The target is a response regulatory domain-containing protein from Nostoc.

Target sequence: MHKILVIEDNFLLLDLINELLLLSGFHAITTSNYQEGHELLTVEQPNLVLCNYPFFDLDNLTILQNLCDDAAIHNTPLLFMLGYQIIRMPKLHLMTKNYETVVKPFPSVILLKKIYNLLQISTNASKAGLIVNQV

Starting binder: QSKALKDLMPAFDYLTRAIEKDDDDDDDDDVDDDEEEELVEAVTELKKYLSKRTLNRIYKQLSKNPRLRSVYERVRQ

The two are predicted to dock like this:
């Protein structure tokens, strides 16, 4: 069972993502707090980090940069949830290419497809895991 | 469980669009009748599966958004 750390400050979206991941067979660890999210990366050692991009919040961008550096050291994949304004904001300096992005609003099928890709779930070896992950 | 996921996915898609539209400053766009009906059906089915906390958050979001008020009135019964 794969653990996914979810960092998202919109509580409804966070709850909807939690329900989607649970019904898809994942163990979701959720927080609305970026500092707590960084701490949870270390404590829970998730298989993937799904993280909102805090465009206009320099303090949280700094915390997120540190989280991304630690994720890169442990080769933990990152999936960023981006608002529509990504092209106008400073980008994080990522030390790894082990990441993808989704642009809000995103269909649930696109989110799950990118999660499966980043977790490298294959149809042969992981298909039994995928079936189990669908509850 | 596959049925619960099949019901959640369209509701997820509609609710996340509604969240982003509310932040988009576009107040003139109404939810069309087909979109409203699909959201009402999806939320009604999800009442069987979702936690009370998640349902209350959905209701709160629906009630705050003037475009979705008719959806809120129909689903909270």
């Amino acid at each position: 069972m794969h653990k996914i750390l979810v960092i998202e400050d919109n509580f409804l979206l966070l709850d909807l993502i939690n329900e989607l991941l649970l019904l898809s067979g994942f163990h979701a660890i959720t927080t609305s707090n970026y500092q707590e999210g960084h701490e949870l990366l270390t404590v829970e050692q998730p298989n993937l980090v799904l993280c909102n991009y805090p465009f206009f919040d320099l303090d949280n961008l700094t915390i997120l940069q540190n989280l991304c550096d630690d994720a890169a050291i442990h080769n933990t994949p990152l999936l960023f949830m981006l608002g529509y304004q990504i092209i106008r904001m400073p980008k994080l300096h990522l030390m790894t290419k082990n990441y993808e992005t989704v642009v809000k609003p995103f269909p649930s099928v696109i989110l799950l497809k990118k999660i499966y890709n980043l977790l490298q779930i294959s149809t042969n070896a992981s298909k039994a895991g995928l079936i189990v992950n669908q509850v | 469980q596959s049925k619960a996921l099949k019901d959640l996915m369209p509701a997820f898609d509609y609710l996340t669009r509604a969240i982003e539209k509310d932040d988009d400053d576009d107040d003139d766009d109404d939810v069309d009748d087909d979109e409203e009906e699909e959201l009402v059906e999806a939320v009604t089915e999800l009442k069987k599966y979702l936690s009370k906390r998640t349902l209350n958050r959905i209701y709160k979001q629906l009630s705050k958004n003037p475009r979705l008020r008719s959806v809120y009135e129909r689903v909270r019964q």

Every structure and binding outcome described here is computed, not measured.

What does M9Y+D13I+E20Y+R53N do to the starting binder? Met9 rests on target Ser108 and Val109, Asp13 touches Pro107 and hydrogen-bonds to Ser108, Glu20 meets Lys104 and Pro105, and Arg53 forms a salt bridge with Asp15. Predicted binding is greatly reduced, and no reliable pose emerges. Losing polar bonds at two sites may explain this, though no substitution is tested alone. The starting binder remains the parent sequence.

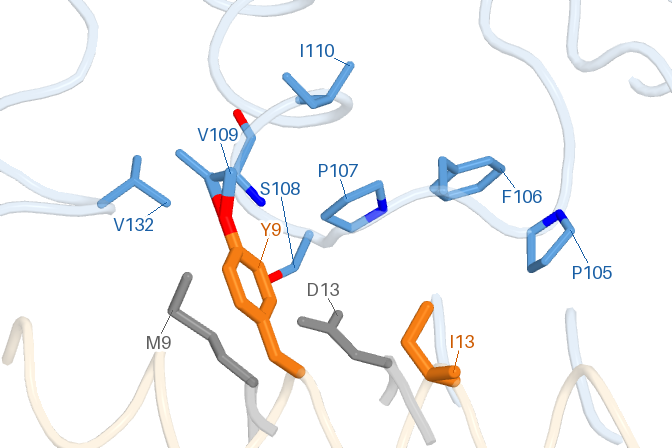
M9Y and D13I near target Pro107, Ser108 and Val109, with old side chains gray, new ones orange and target residues blue. These views use one predicted model apiece and draw its polar contacts as dashes; the description keeps to bonds found in a majority of the models.

How does L8V+D24Q+R53H fare? Binder Leu8 lies against target Glu19, Leu20 and Leu23, Arg53 pairs with Asp15, and the loop residue Asp24 has no lasting contact. Predicted binding is improved, and this becomes the parent sequence. Val8 keeps only Leu23, while His53 hydrogen-bonds to Asp15. Binder Ala4 loses Leu23, but Met9 gains Leu112, Thr16 gains Leu13 and Thr54 bonds to Glu19. A smaller residue at position 8 may let the helices settle differently.

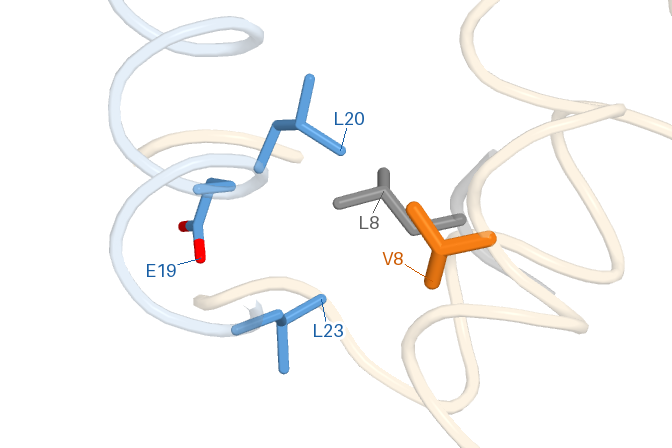
L8V beside target Glu19, Leu20 and Leu23.

What follows from F12Y+H53K? Binder Phe12, in the first helix, sits among target Leu16, Ile17, Leu20, Phe106 and Ser108, and His53 bonds to Asp15. The variant is predicted to bind much more weakly and is dropped. Tyr12 loses Ile17 and Phe106, and Lys53 finds no stable partner. The added hydroxyl probably suits this greasy pocket poorly, although the lost bond to Asp15 could also matter.

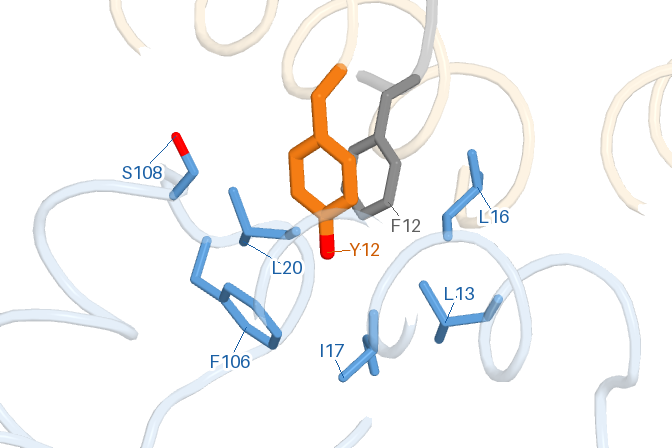
F12Y among target Leu16, Ile17, Leu20 and Phe106.

What is the effect of Q1Y+T16V? Binder Gln1 only grazes target Leu22 and Leu23, while Thr16 touches Leu13. Predicted binding is reduced, so the parent sequence stands. Tyr1 lies on Val109 and Leu112, Val16 shifts to Pro105, and binder Met9 loses Leu112. The new ring may simply take over surface that the binder already covers.

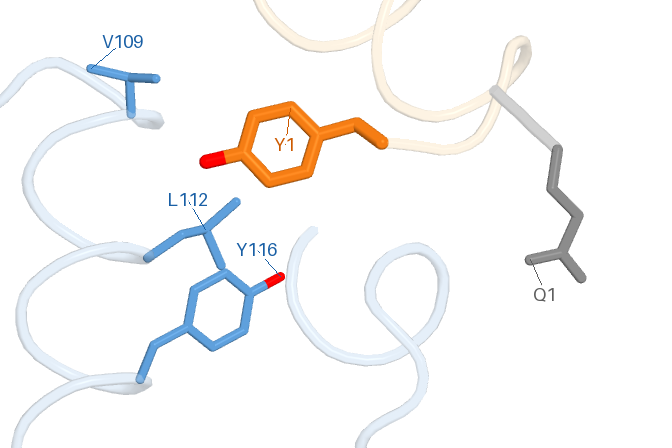
Q1Y near target Val109, Leu112 and Tyr116, with the old binder laid onto the new pose.

How does the binder respond to F12T+L15Q? Phe12 fills the pocket lined by target Leu16, Ile17, Leu20 and Phe106, and Leu15 also leans on Leu16. Predicted binding falls sharply, with no dependable placement of the binder, and the pair is discarded. Smaller or more polar side chains presumably leave this hydrophobic patch poorly covered.

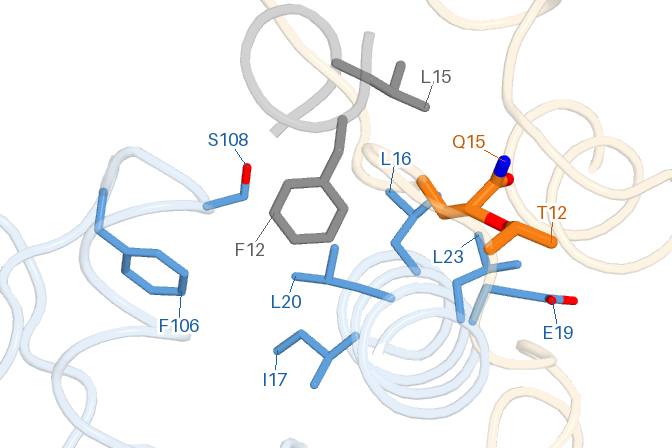
F12T and L15Q near target Leu16, Ile17, Leu20 and Phe106, with the variant laid onto the earlier design's pose.

What about V8I+L15R? Binder Val8 touches target Leu23, and Leu15 touches Leu16. This variant is predicted to bind far more weakly, lacks a credible pose and is set aside. Isoleucine is a modest change, so the likelier cause is a charge placed against Leu16. That would fit the previous round, which also makes position 15 polar.

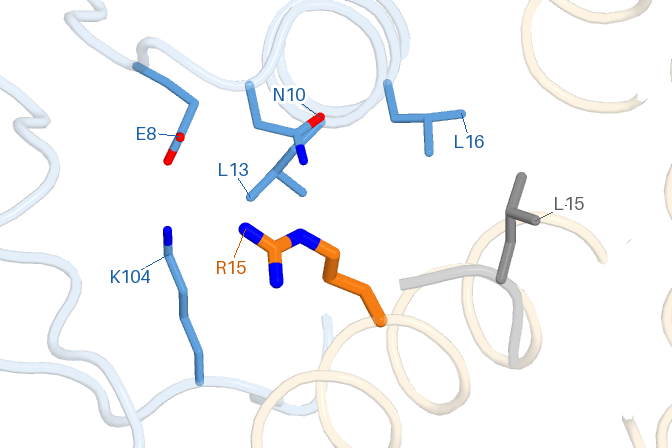
L15R near target Leu13 and Leu16, with the variant laid onto the earlier design's pose.

Where does Q1K+D13W+L50M lead? Binder Gln1 brushes target Leu22 and Leu23, Asp13 meets Pro107 and bonds to the side chain and backbone of Ser108, and the loop residue Leu50 rests on Glu19. Predicted binding is greatly reduced, and the parent sequence is kept. The pose shifts: Trp13 spreads over Leu13 and Lys104 through Phe106, bonding to the Phe106 backbone, Met50 moves to Leu16, and Lys1 has no regular partner. Binder Val8 and Met9 lose their hold on Leu23, Val109 and Leu112. The bonds from Asp13 to Ser108 probably help keep the first helix in register.

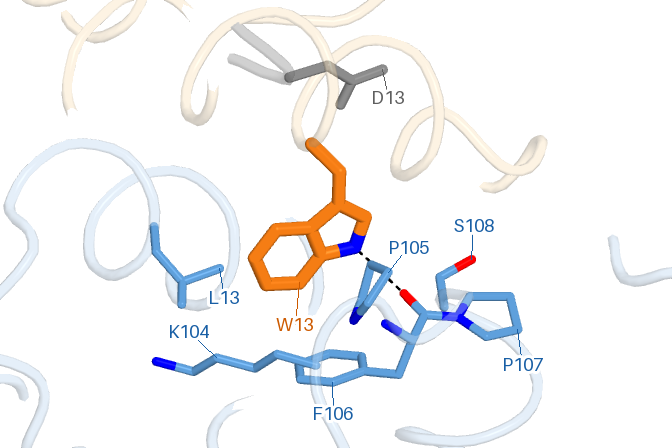
D13W beside target Leu13 and the stretch from Lys104 to Ser108.

What happens with L46A+R57S? Binder Leu46, in the second helix, has no lasting target contact, whereas Arg57, in the third, lies over Phe11 and Leu12 and forms a salt bridge with Asp15. Predicted binding is greatly improved, making this the new parent sequence. Ser57 keeps Leu12 and hydrogen-bonds to Asp15, and target Leu13 is now met by Phe12 in place of Thr16. A short polar side chain may let the helix sit closer, but Ala46, still without a target contact, could contribute through the fold.

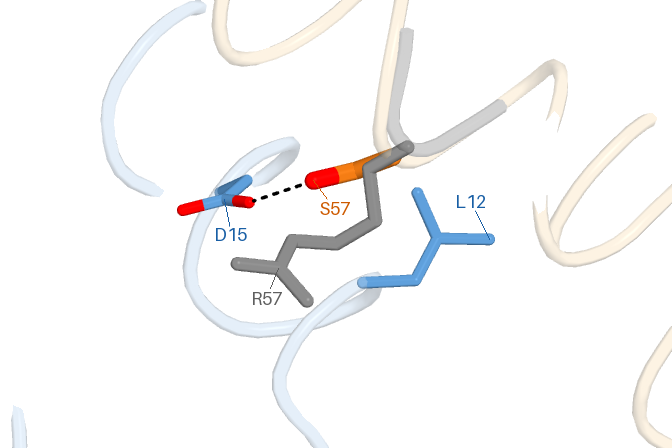
R57S beside target Leu12 and Asp15, with the old binder laid onto the new pose.

Does D32P+T44N make a difference? Binder Asp32, in a loop, and Thr44, in the second helix, have no stable contact with the target. Predicted binding is essentially unchanged, and neither substitution is retained. The new residues also stay clear of the target. Binder Met9 loses Leu112, which suggests that this contact alone counts for little.

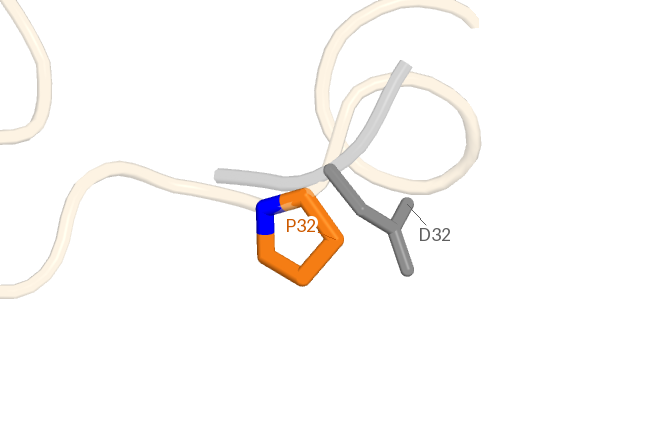
D32P, with no target residue close enough to be drawn.

What comes of M9H+D13W+S51K+S57R? Binder Met9 covers target Ser108, Val109 and Leu112, and Asp13 bonds to Ser108. Ser51 bonds to Glu19, and Ser57 touches Leu12 and bonds to Asp15. The variant is predicted to bind much more weakly and is abandoned. No trustworthy pose is found. Several small hydrogen-bonding residues give way to bulky ones at once, so the cause cannot be singled out.

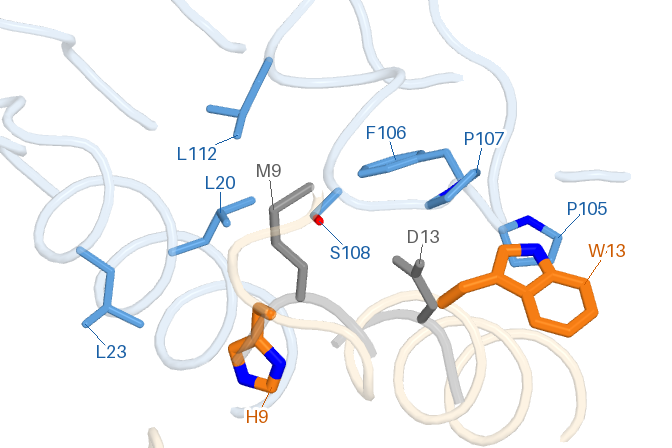
M9H and D13W near target Pro107, Ser108 and Leu112.

How does Y14L+I19V+H53R+Q61A compare? Binder Tyr14 has no regular target partner, Ile19 and Gln61 both touch Leu12, and His53 bonds to Asp15. The variant is predicted to bind more tightly and becomes the parent sequence. Val19 and Ala61 still reach Leu12, Leu14 stays off the target, and the restored Arg53 forms a salt bridge with Asp15. Binder Ser57 also nestles against Asp15, while Leu5 loses Leu23. The charge pair and trimmer side chains may both help. Since an earlier gain comes with removing Arg53, its value may depend on its neighbours.

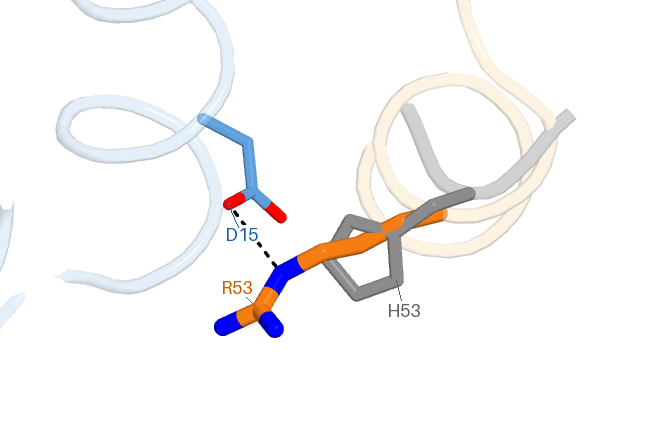
H53R beside target Asp15.

What results from V8Y+F12V+T16Y+A61Y? Binder Val8 touches target Leu23, Phe12 occupies its pocket, Thr16 skims Leu13, Leu16, Pro105 and Phe106, and Ala61 meets Leu12. Predicted binding drops steeply, and the parent sequence holds. Tyr8 reaches Glu19, Leu20, Leu23 and the Leu16 backbone, Tyr16 covers Leu13 and Lys104 through Phe106, and Tyr61 stays on Leu12. Val12, however, keeps only Leu16. Extra contact around the rim apparently cannot make up for an underfilled pocket.

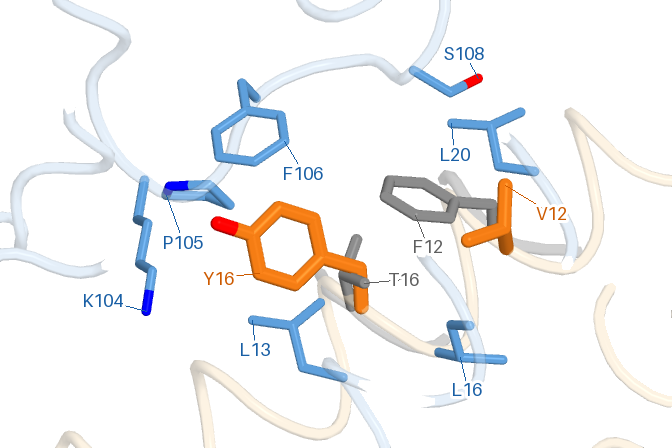
F12V and T16Y near target Leu13, Leu16, Leu20, Pro105 and Phe106.

What does R17S+T44N+K52Q bring? Binder Arg17 just grazes target Pro105, and Thr44 and Lys52 have no lasting contacts. Predicted binding is about the same, so the substitutions are not adopted. Ser17 grazes Pro105 too, the other new residues stay off the target, and binder Leu5 regains Leu23. These positions seem peripheral.

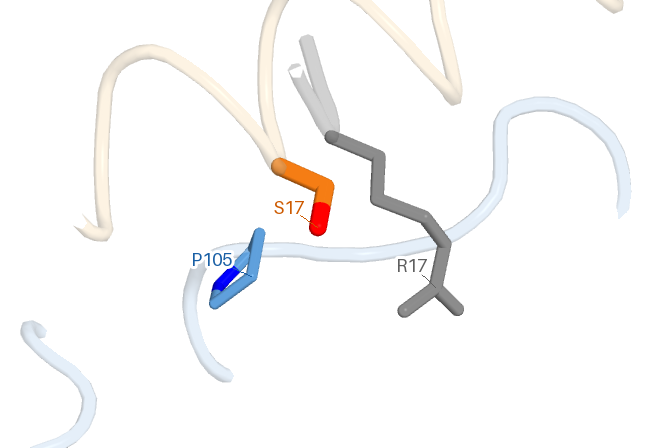
R17S near target Pro105.

How does R17S+K60E turn out? Binder Arg17 is at the edge of target Pro105, and Lys60, in the third helix, has no stable partner. Predicted binding is effectively unchanged, and the parent sequence stays. Ser17 remains at that edge and Glu60 makes no lasting contact, which probably explains why the charge reversal is tolerated.

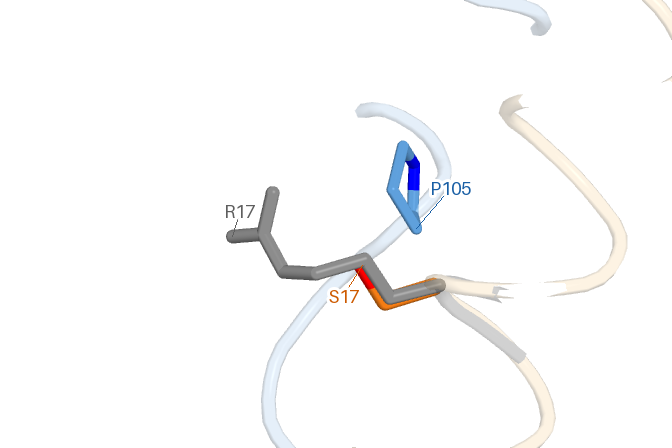
R17S beside target Pro105.

And R17S+D29E+S70E? Besides Arg17, with its faint touch on target Pro105, this alters binder Asp29 in a loop and Ser70 in the fourth helix, neither of which engages the target. Predicted binding again holds level, and nothing is carried forward. Ser17 still skims Pro105, and both glutamates remain outside the interface, where added negative charge appears to matter little.

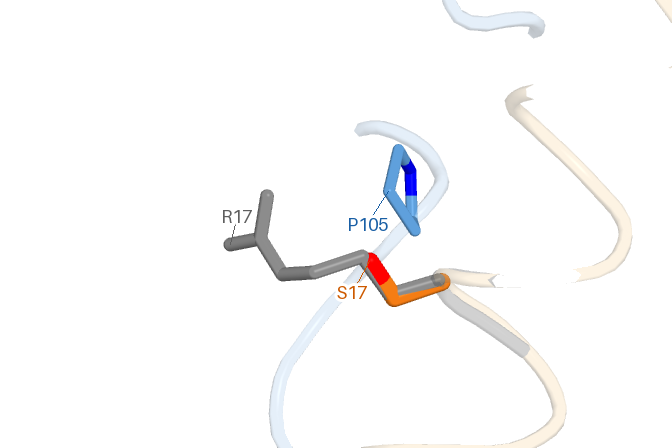
R17S and target Pro105.

What changes with R17S+E20A+E73R? Binder Arg17 brushes target Pro105, Glu20 rests on it, and Glu73 in the fourth helix has no regular contact. The variant is predicted to bind about as well as the parent sequence, which is retained. Ala20 still meets Pro105, Ser17 brushes it, Arg73 stays clear, and binder Leu5 regains Leu23. The contact at position 20 does not seem to need a carboxylate.

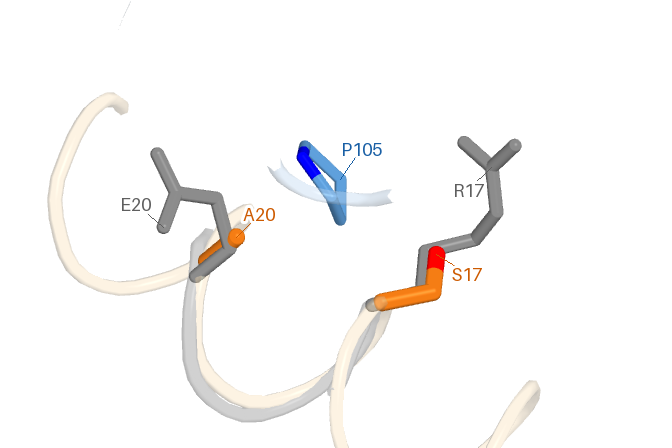
E20A and R17S beside target Pro105.

What does T16I+E20R+R53D do? Binder Thr16 skims target Leu13, Leu16, Pro105 and Phe106, Glu20 rests on Pro105, and Arg53 pairs with Asp15. Predicted binding is reduced, and the variant is dropped. Ile16 sits more firmly on Leu13, Pro105 and Phe106, and binder Arg17 and Arg20 both lie on Pro105, but Asp53 hardly reaches Asp15. Replacing a salt bridge with two like charges is the probable cost, although the other substitutions may share in it.

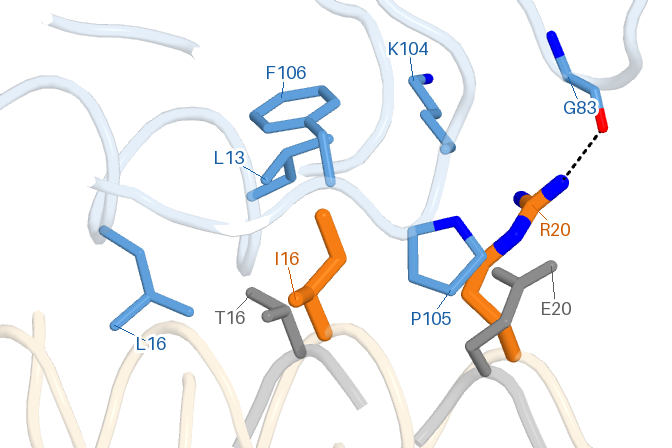
T16I and E20R near target Leu13, Lys104, Pro105 and Phe106.

The best design overall carries L8V+Y14L+I19V+D24Q+L46A+R57S+Q61A, with position 53 back at arginine. Its predicted binding is greatly improved over the start, and its interface is modelled with confidence.

Final binder: QSKALKDVMPAFDLLTRAVEKDDQDDDDDDVDDDEEEELVEAVTEAKKYLSKRTLNSIYKALSKNPRLRSVYERVRQ

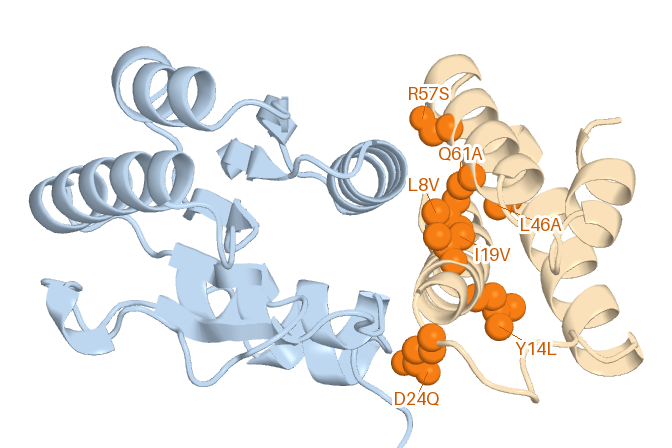
The whole final complex, with the target pale blue, the binder pale orange and side chains that differ from the start shown as orange spheres.

The predictions favor a binder that covers the target's hydrophobic patch and secures its edges with polar bonds. On the first helix, that means Phe12 in the pocket of target Leu13, Leu16, Ile17, Leu20 and Phe106, with nonpolar Leu15 against Leu16. Compact Val8 meets target Leu23, Met9 lies by Val109, and Asp13 hydrogen-bonds to Ser108.

In and just before the third helix, the predictions favor binder Ser51 and Thr54 bonding to target Glu19, and Arg53 with a short Ser57 engaging Asp15. Binder Val19, Ile58 and Ala61 supply nonpolar cover for target Leu12. Positions 17, 44 and 60 appear tolerant, and position 20 accepts alanine.

The predictions disfavor shrinking Phe12 or giving it a hydroxyl, making position 15 polar, replacing Asp13 with a hydrophobic residue, and facing target Asp15 with another acid. Large aromatics added around the rim bring no predicted gain in these rounds. Because every round combines substitutions, each of these preferences is an inference.